The starting design is a 117-residue nanobody set against a glutaredoxin domain-containing protein from Gammaproteobacteria.

Target: MSDITIYSRTPCGYCSLAKRLLKDRGLAFHEVDLTTQSNIERELVTRTGQRTVPQIFIGDRFIGGYTELALLIRDGRLTSMLAG

Starting nanobody: QVQLQESGGGLVEAGGSLRLSCLGSGLTISDYRMGWFRQAPGKEREFVASIGWIGGRTNYADSVKGRFTISRDNAKNTVYLQMSSLKPEDTAVYYCAGGRGLDWSVWGQGTQVTVSS

In silico complex, binder last:
């Protein structure tokens, strides 16, 4: 099973929504809190090109943010991605 | 073997427009986050724009926001960068790239864009 990682900040409405989507489905995730980690955030933005949070990974694969996670769930694709 | 092939570069006057294309000749771009980077002489390569593989979310460097538009056509296996209101500062070699994770693992050869004043 691939791990889910969420890079987040506080406060962040979409970060909370993304975490809720996963919790409601019983899915564990690792959270990296960027609120006081400006160097990590800067590197992440440089590498992904996305300036906003959340930034979500399944395994080492970059999904995007809340909207992309929601699309995976609506399309029934999340389970197959987690299986690898 | 080349997996990404850029085209559309050239010489253009300031204020002009140019459209770059990136053909996925050795990979299926619908599986990849795609992006454009550029490198001017004596400078480090910098991010220009990206487009996601789920839902097509776009991101832009501040220096090009409002002037450049990235798009993709998965049926043609091609990514585009529409550049408008070009400035001499946009002069660079433009690279198409693809990635699945934090890293951009696949790169094209680059296409030169030169903006004259």
């Amino acid at each position: 099973m691939s791990d889910i990682t969420i890079y987040s900040r506080t406060p962040c409405g979409y970060c909370s929504l993304a975490k809720r989507l996963l919790k409601d489905r019983g899915l564990a995730f690792h959270e990296v809190d960027l609120t006081t980690q400006s160097n990590i955030e800067r590197e992440l933005v440089t590498r992904t090109g996305q300036r906003t949070v959340p930034q979500i990974f399944i395994g080492d694969r970059f999904i995007g943010g809340y909207t992309e996670l929601a699309l995976l769930i609506r399309d029934g694709r999340l389970t197959s991605m987690l299986a690898g | 073997q080349v997996q990404l092939q850029e085209s559309g570069g050239g010489l253009v006057e300031a204020g002009g427009s140019l459209r770059l294309s990136c053909l996925g000749s050795g990979l299926t771009i619908s599986d990849y986050r795609m992006g454009w980077f550029r490198q001017a002489p004596g400078k480090e390569r910098e991010f220009v724009a990206s487009i996601g593989w789920i839902g097509g979310r776009t991101n832009y460097a501040d220096s090009v926001k409002g002037r450049f538009t990235i798009s993709r056509d998965n049926a043609k296996n091609t990514v585009y960068l529409q550049m408008s209101s070009l400035k001499p500062e946009d002069t660079a070699v433009y690279y198409c790239a693809g990635g699945r994770g934090l890293d951009w693992s696949v790169w094209g050869q680059g296409t030169q864009v030169t903006v004259s004043s």

Numbering runs sequentially along each chain, without an antibody scheme. All structures here are modelled, and every binding outcome is a prediction drawn from them, never a measurement.

The nanobody's CDR1 touches the target's R47, T48, R61 and F62. CDR2 covers a hydrophobic patch formed by target I63, L71, L72 and M81, while CDR3 lies against target R47, F57 and F62. Binder R57, D62 and D103 form salt bridges with target E68, R51 and R47, respectively. Each mutant makes substitutions in the template, meaning the best design so far.

## Mutant 1

Q: Should I expect R100W with L102I, both in CDR3, to change predicted binding?

A: Yes, for the better. Binder R100 sat near the like-charged target R61. W100 packs against that arginine instead and keeps the backbone hydrogen bond to target F62. I102 adds target L44 to leucine's contacts with R47 and F57. Less repulsion and fuller packing may both help. This mutant becomes the template.

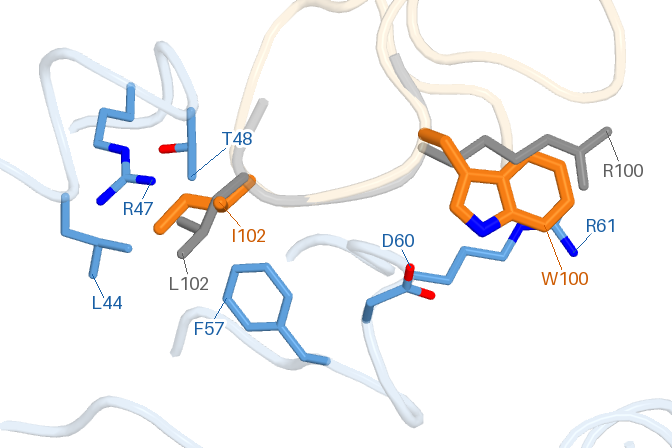
R100W and L102I near target L44, R47, F57 and R61, with old side chains gray, new ones orange and target residues blue. In every panel, a dashed line is a polar contact in that particular model; the description keeps to bonds found in a majority of the models.

## Mutant 2

Q: What verdict would you give R57Y in CDR2?

A: Very unfavourable; predicted binding drops sharply. Tyrosine preserves the packing against target Q50 and E68 and a hydrogen bond to T52, but cannot form arginine's salt bridge with E68. That charge pair seems important.

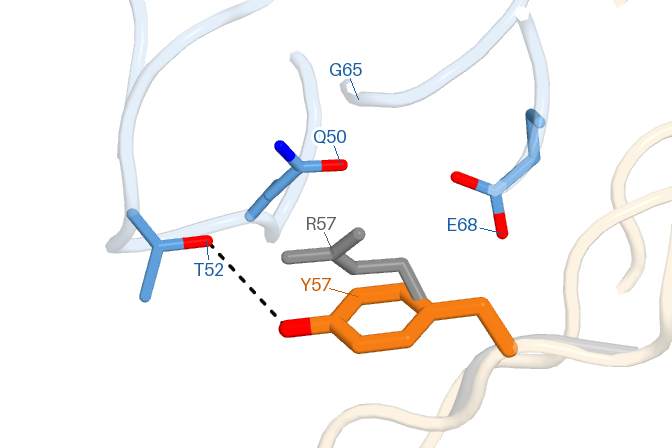
R57Y with target Q50, T52 and E68.

## Mutant 3

Q: Is D31Y in CDR1 worth pursuing?

A: No, it is predicted to bind far worse, and the complex cannot be modelled reliably. D31's hydrogen bond to target R61 runs through the backbone, so the contacts leave the loss unexplained. Aspartate's small size or negative charge may matter.

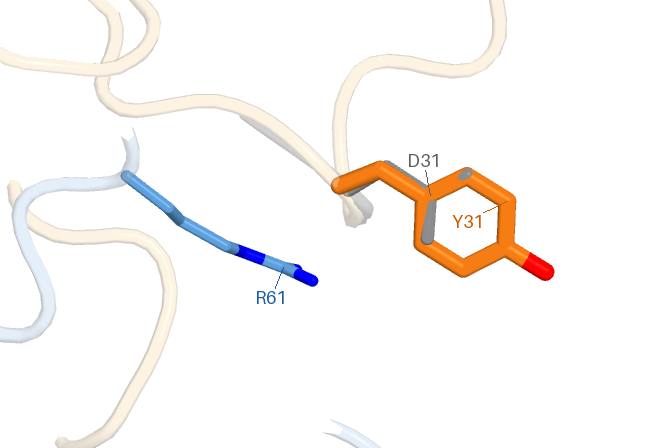
D31Y with target R61.

## Mutant 4

Q: What's the predicted binding outcome of W100I with I102T?

A: A large reduction. I100 still touches target R61 and bonds to the F62 backbone, while T102 keeps R47 and F57 but loses L44. Both CDR3 side chains offer less nonpolar surface, and either could be responsible.

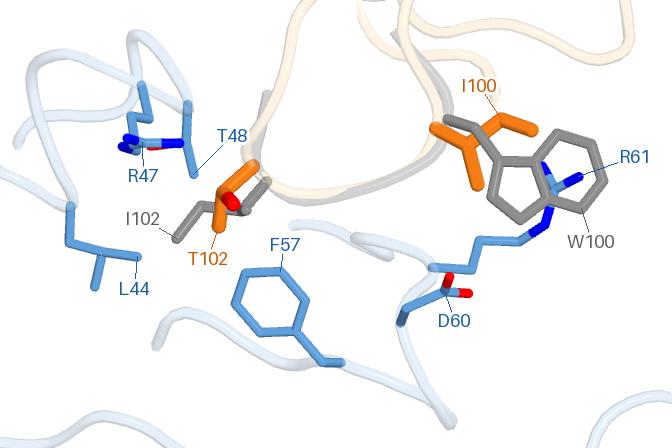
W100I and I102T with target L44, R47, F57 and R61.

## Mutant 5

Q: Would I102L with D103L leave predicted binding intact?

A: No, it becomes much worse, with no dependable placement of the binder. Leucine at 103 cannot replace aspartate's salt bridge to target R47, and leucine at 102 missed target L44 in the starting design. Their effects cannot be separated here.

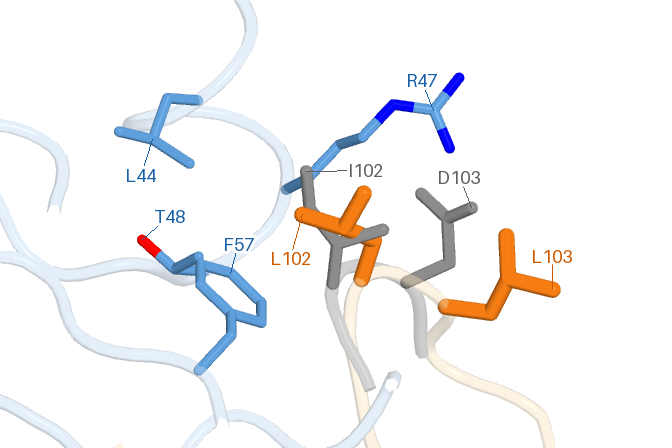
I102L and D103L with target L44, R47 and F57.

## Mutant 6

Q: How would you judge I102G?

A: Very unfavourable; predicted binding falls steeply, and the binder's position is uncertain. Glycine removes the side chain that rested on target L44, R47 and F57, and may loosen CDR3. As a lone substitution, it shows that the prediction depends on this position.

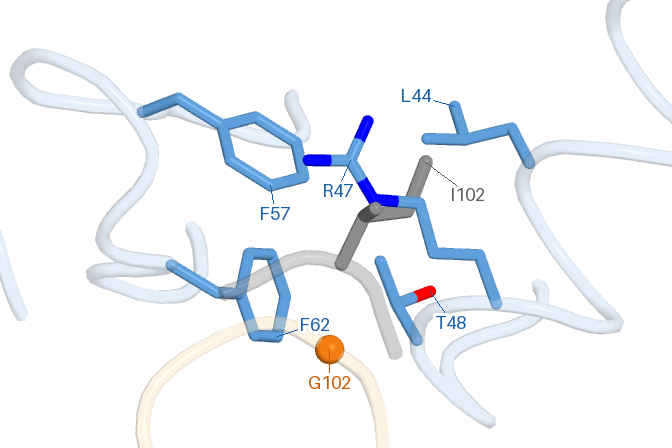
I102G with target L44, R47 and F57.

## Mutant 7

Q: Is G55I in CDR2 worth taking further?

A: Yes, it is predicted to bind better. Glycine only grazed target L71, whereas isoleucine lies against T67 and E68, probably covering their nonpolar carbons. Binder W100 also gains packing against target D60. G55I joins the template.

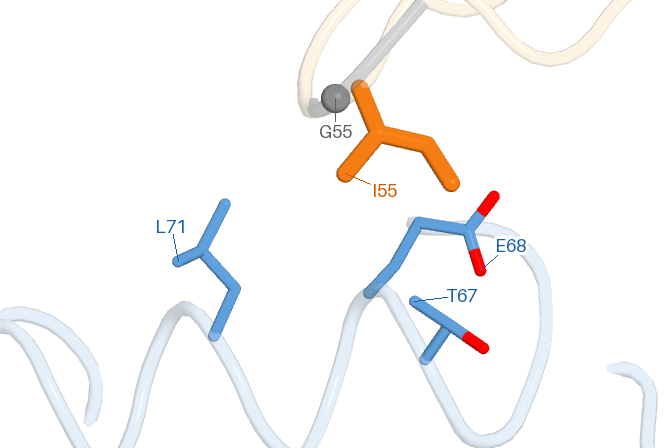
G55I with target T67, E68 and L71.

## Mutant 8

Q: What does G101Q with I102L do to predicted binding?

A: It lowers it greatly. G101 skimmed target F57, D60, R61 and F62. Q101 presses on D60, while binder W100 loses its packing and a hydrogen bond there, suggesting that glutamine crowds it out. L102 also gives up target L44, so the blame may be shared.

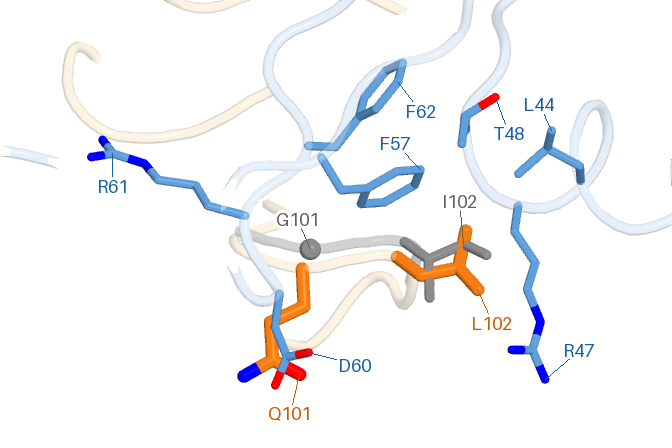
G101Q and I102L with target L44, F57, D60, R61 and F62.

## Mutant 9

Q: Should I expect I55T with I102K to shift predicted binding?

A: Yes, far downward. T55 keeps target T67 and E68, adds L71 and hydrogen-bonds to E68, while K102 retains isoleucine's partners. Lost contacts are therefore no explanation. Lysine's charge, between hydrophobic residues and the positive target R47, is a plausible but untested cause.

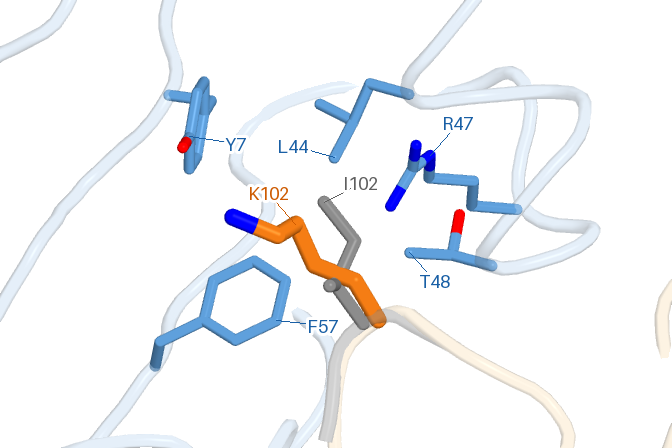
I102K with target L44, R47 and F57.

## Mutant 10

Q: What is your verdict on D103Y?

A: Very unfavourable; predicted binding goes down a long way. Tyrosine packs against target R47 but forfeits the salt bridge, and small gains at binder R33 and N59 do not compensate. As with D103L, the loss is consistent with R47 needing an acidic partner.

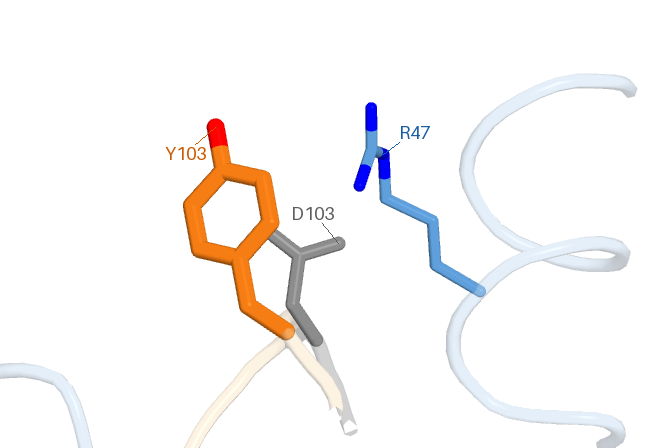
D103Y with target R47.

## Mutant 11

Q: Does W53V with I55R deserve a follow-up?

A: No, predicted binding is far weaker, and no trustworthy arrangement emerges. W53 spanned target R61, I63 and M81 and hydrogen-bonded to the F62 backbone. Valine lacks both its reach and its ring nitrogen. R55 also brings a long, charged chain to where isoleucine met target T67 and E68, so either substitution could be at fault.

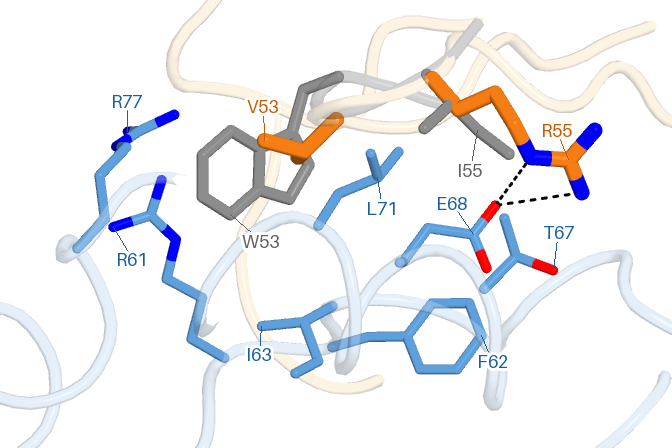
W53V and I55R with target R61, F62, I63, T67 and E68.

## Mutant 12

Q: What's the expected binding outcome of I55G with I102R?

A: A large reduction. G55 surrenders the packing on target T67 and E68, undoing an earlier gain. R102 hydrogen-bonds to target Y7 and still touches R47, but leaves L44 and F57. Binder R33 also loses target T48 and F62, and W100 its bond to D60. Both substitutions probably contribute.

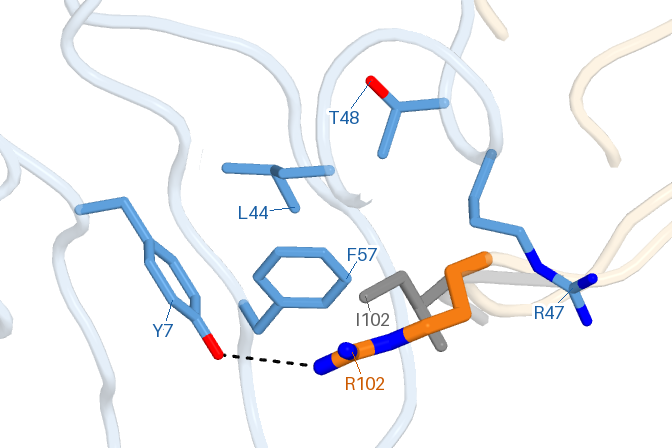
I102R with target Y7, L44, R47 and F57.

## Mutant 13

Q: Would D31S with R57K preserve predicted binding or change it?

A: Change it, much for the worse, leaving the binding mode unresolved. Serine removes a negative charge near target R61. Lysine stays positive but may not reproduce arginine's geometry against target E68. Neither substitution is tested alone.

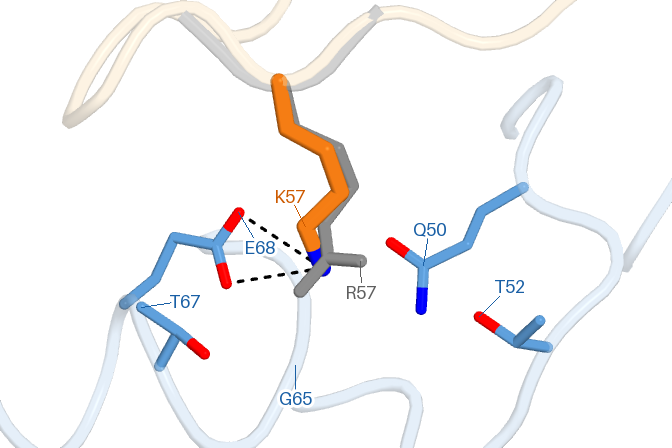
R57K with target Q50, T52 and E68.

## Mutant 14

Q: What verdict fits N59E in CDR2?

A: Neutral; predicted binding is about flat. Glutamate keeps asparagine's contact with target G49, reaches Q50 and hydrogen-bonds to the R51 backbone. The cost of stripping water from a charged group may offset these gains. The template stays as it is.

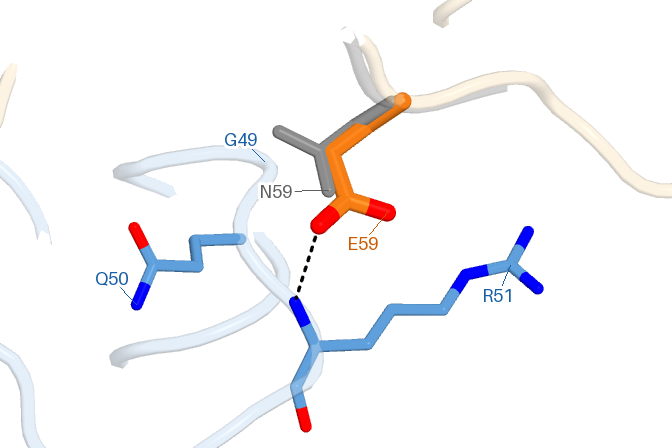
N59E with target G49, Q50 and R51.

## Mutant 15

Q: Is I54V with N59E worth pursuing?

A: Yes, it is predicted to bind better. V54 keeps target I63, E68 and L72 but drops L71, while E59 again reaches Q50 and the R51 backbone. Since N59E alone was neutral, valine appears to make the difference, at least in this pairing. The contacts do not show why, though a smaller side chain may seat more easily. Both substitutions enter the template.

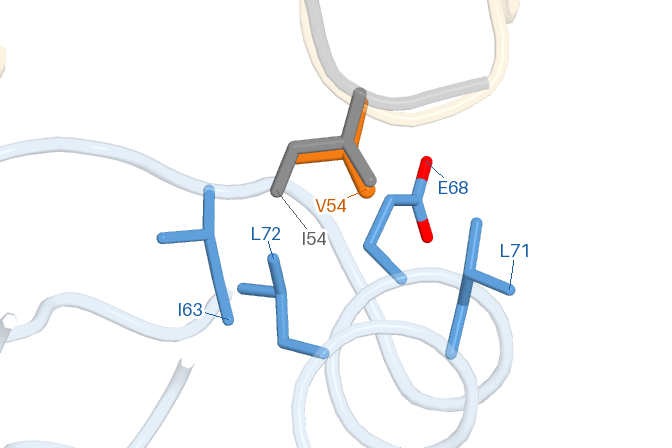
I54V with target I63, E68, L71 and L72.

## Mutant 16

Q: What's the predicted binding outcome of E59D?

A: A reduction. The shorter aspartate touches only target G49, losing Q50 and the R51 backbone bond, and binder W100 slips off target D60. Asparagine managed without that bond, so the problem may be carrying a charge without the reach to satisfy it.

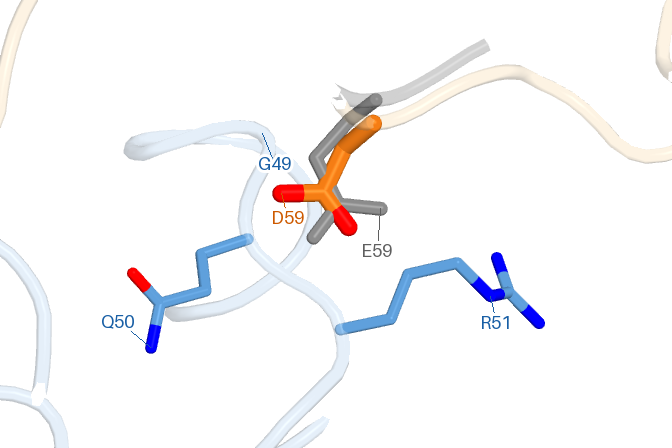
E59D with target G49, Q50 and R51.

## What the target wants

The best design is mutant 15, carrying I54V, G55I, N59E, R100W and L102I. It is predicted to bind far better than the start, with a confidently modelled interface.

Final nanobody: QVQLQESGGGLVEAGGSLRLSCLGSGLTISDYRMGWFRQAPGKEREFVASIGWVIGRTEYADSVKGRFTISRDNAKNTVYLQMSSLKPEDTAVYYCAGGWGIDWSVWGQGTQVTVSS

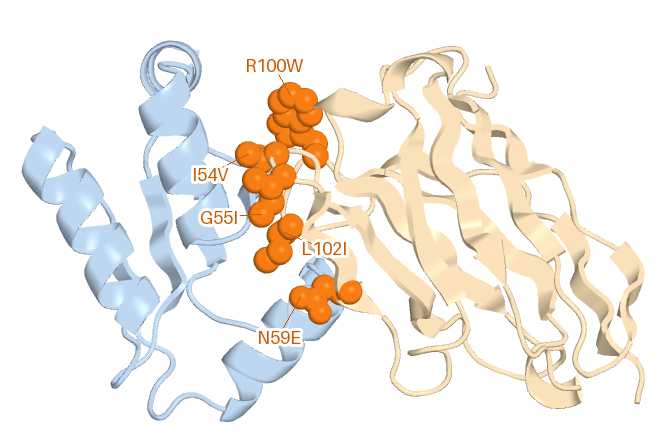
The whole final complex, with the target pale blue, the binder pale orange and side chains that differ from the start as orange spheres.

The predictions favour nonpolar packing in two places. In CDR2, W53, V54 and I55 cover the target from I63 and M81 across to T67, E68 and L72. In CDR3, W100 lies on target D60 and R61, and I102 meets L44, R47 and F57. The evidence for tryptophan at 53 and 100 comes only from paired substitutions.

Around these, the predictions favour matched charges: binder R57 for target E68, and D103 for target R47. Binder D62 also pairs with target R51 but is untested. Keep D31 and G101, and prefer glutamate to aspartate at 59.

Avoid trading the salt bridges at 57 or 103 for aromatic packing, placing tyrosine at 31, or removing the side chain at 102. Polar or positive residues at 102 also appear only in mutants predicted to bind much worse, though always alongside another substitution.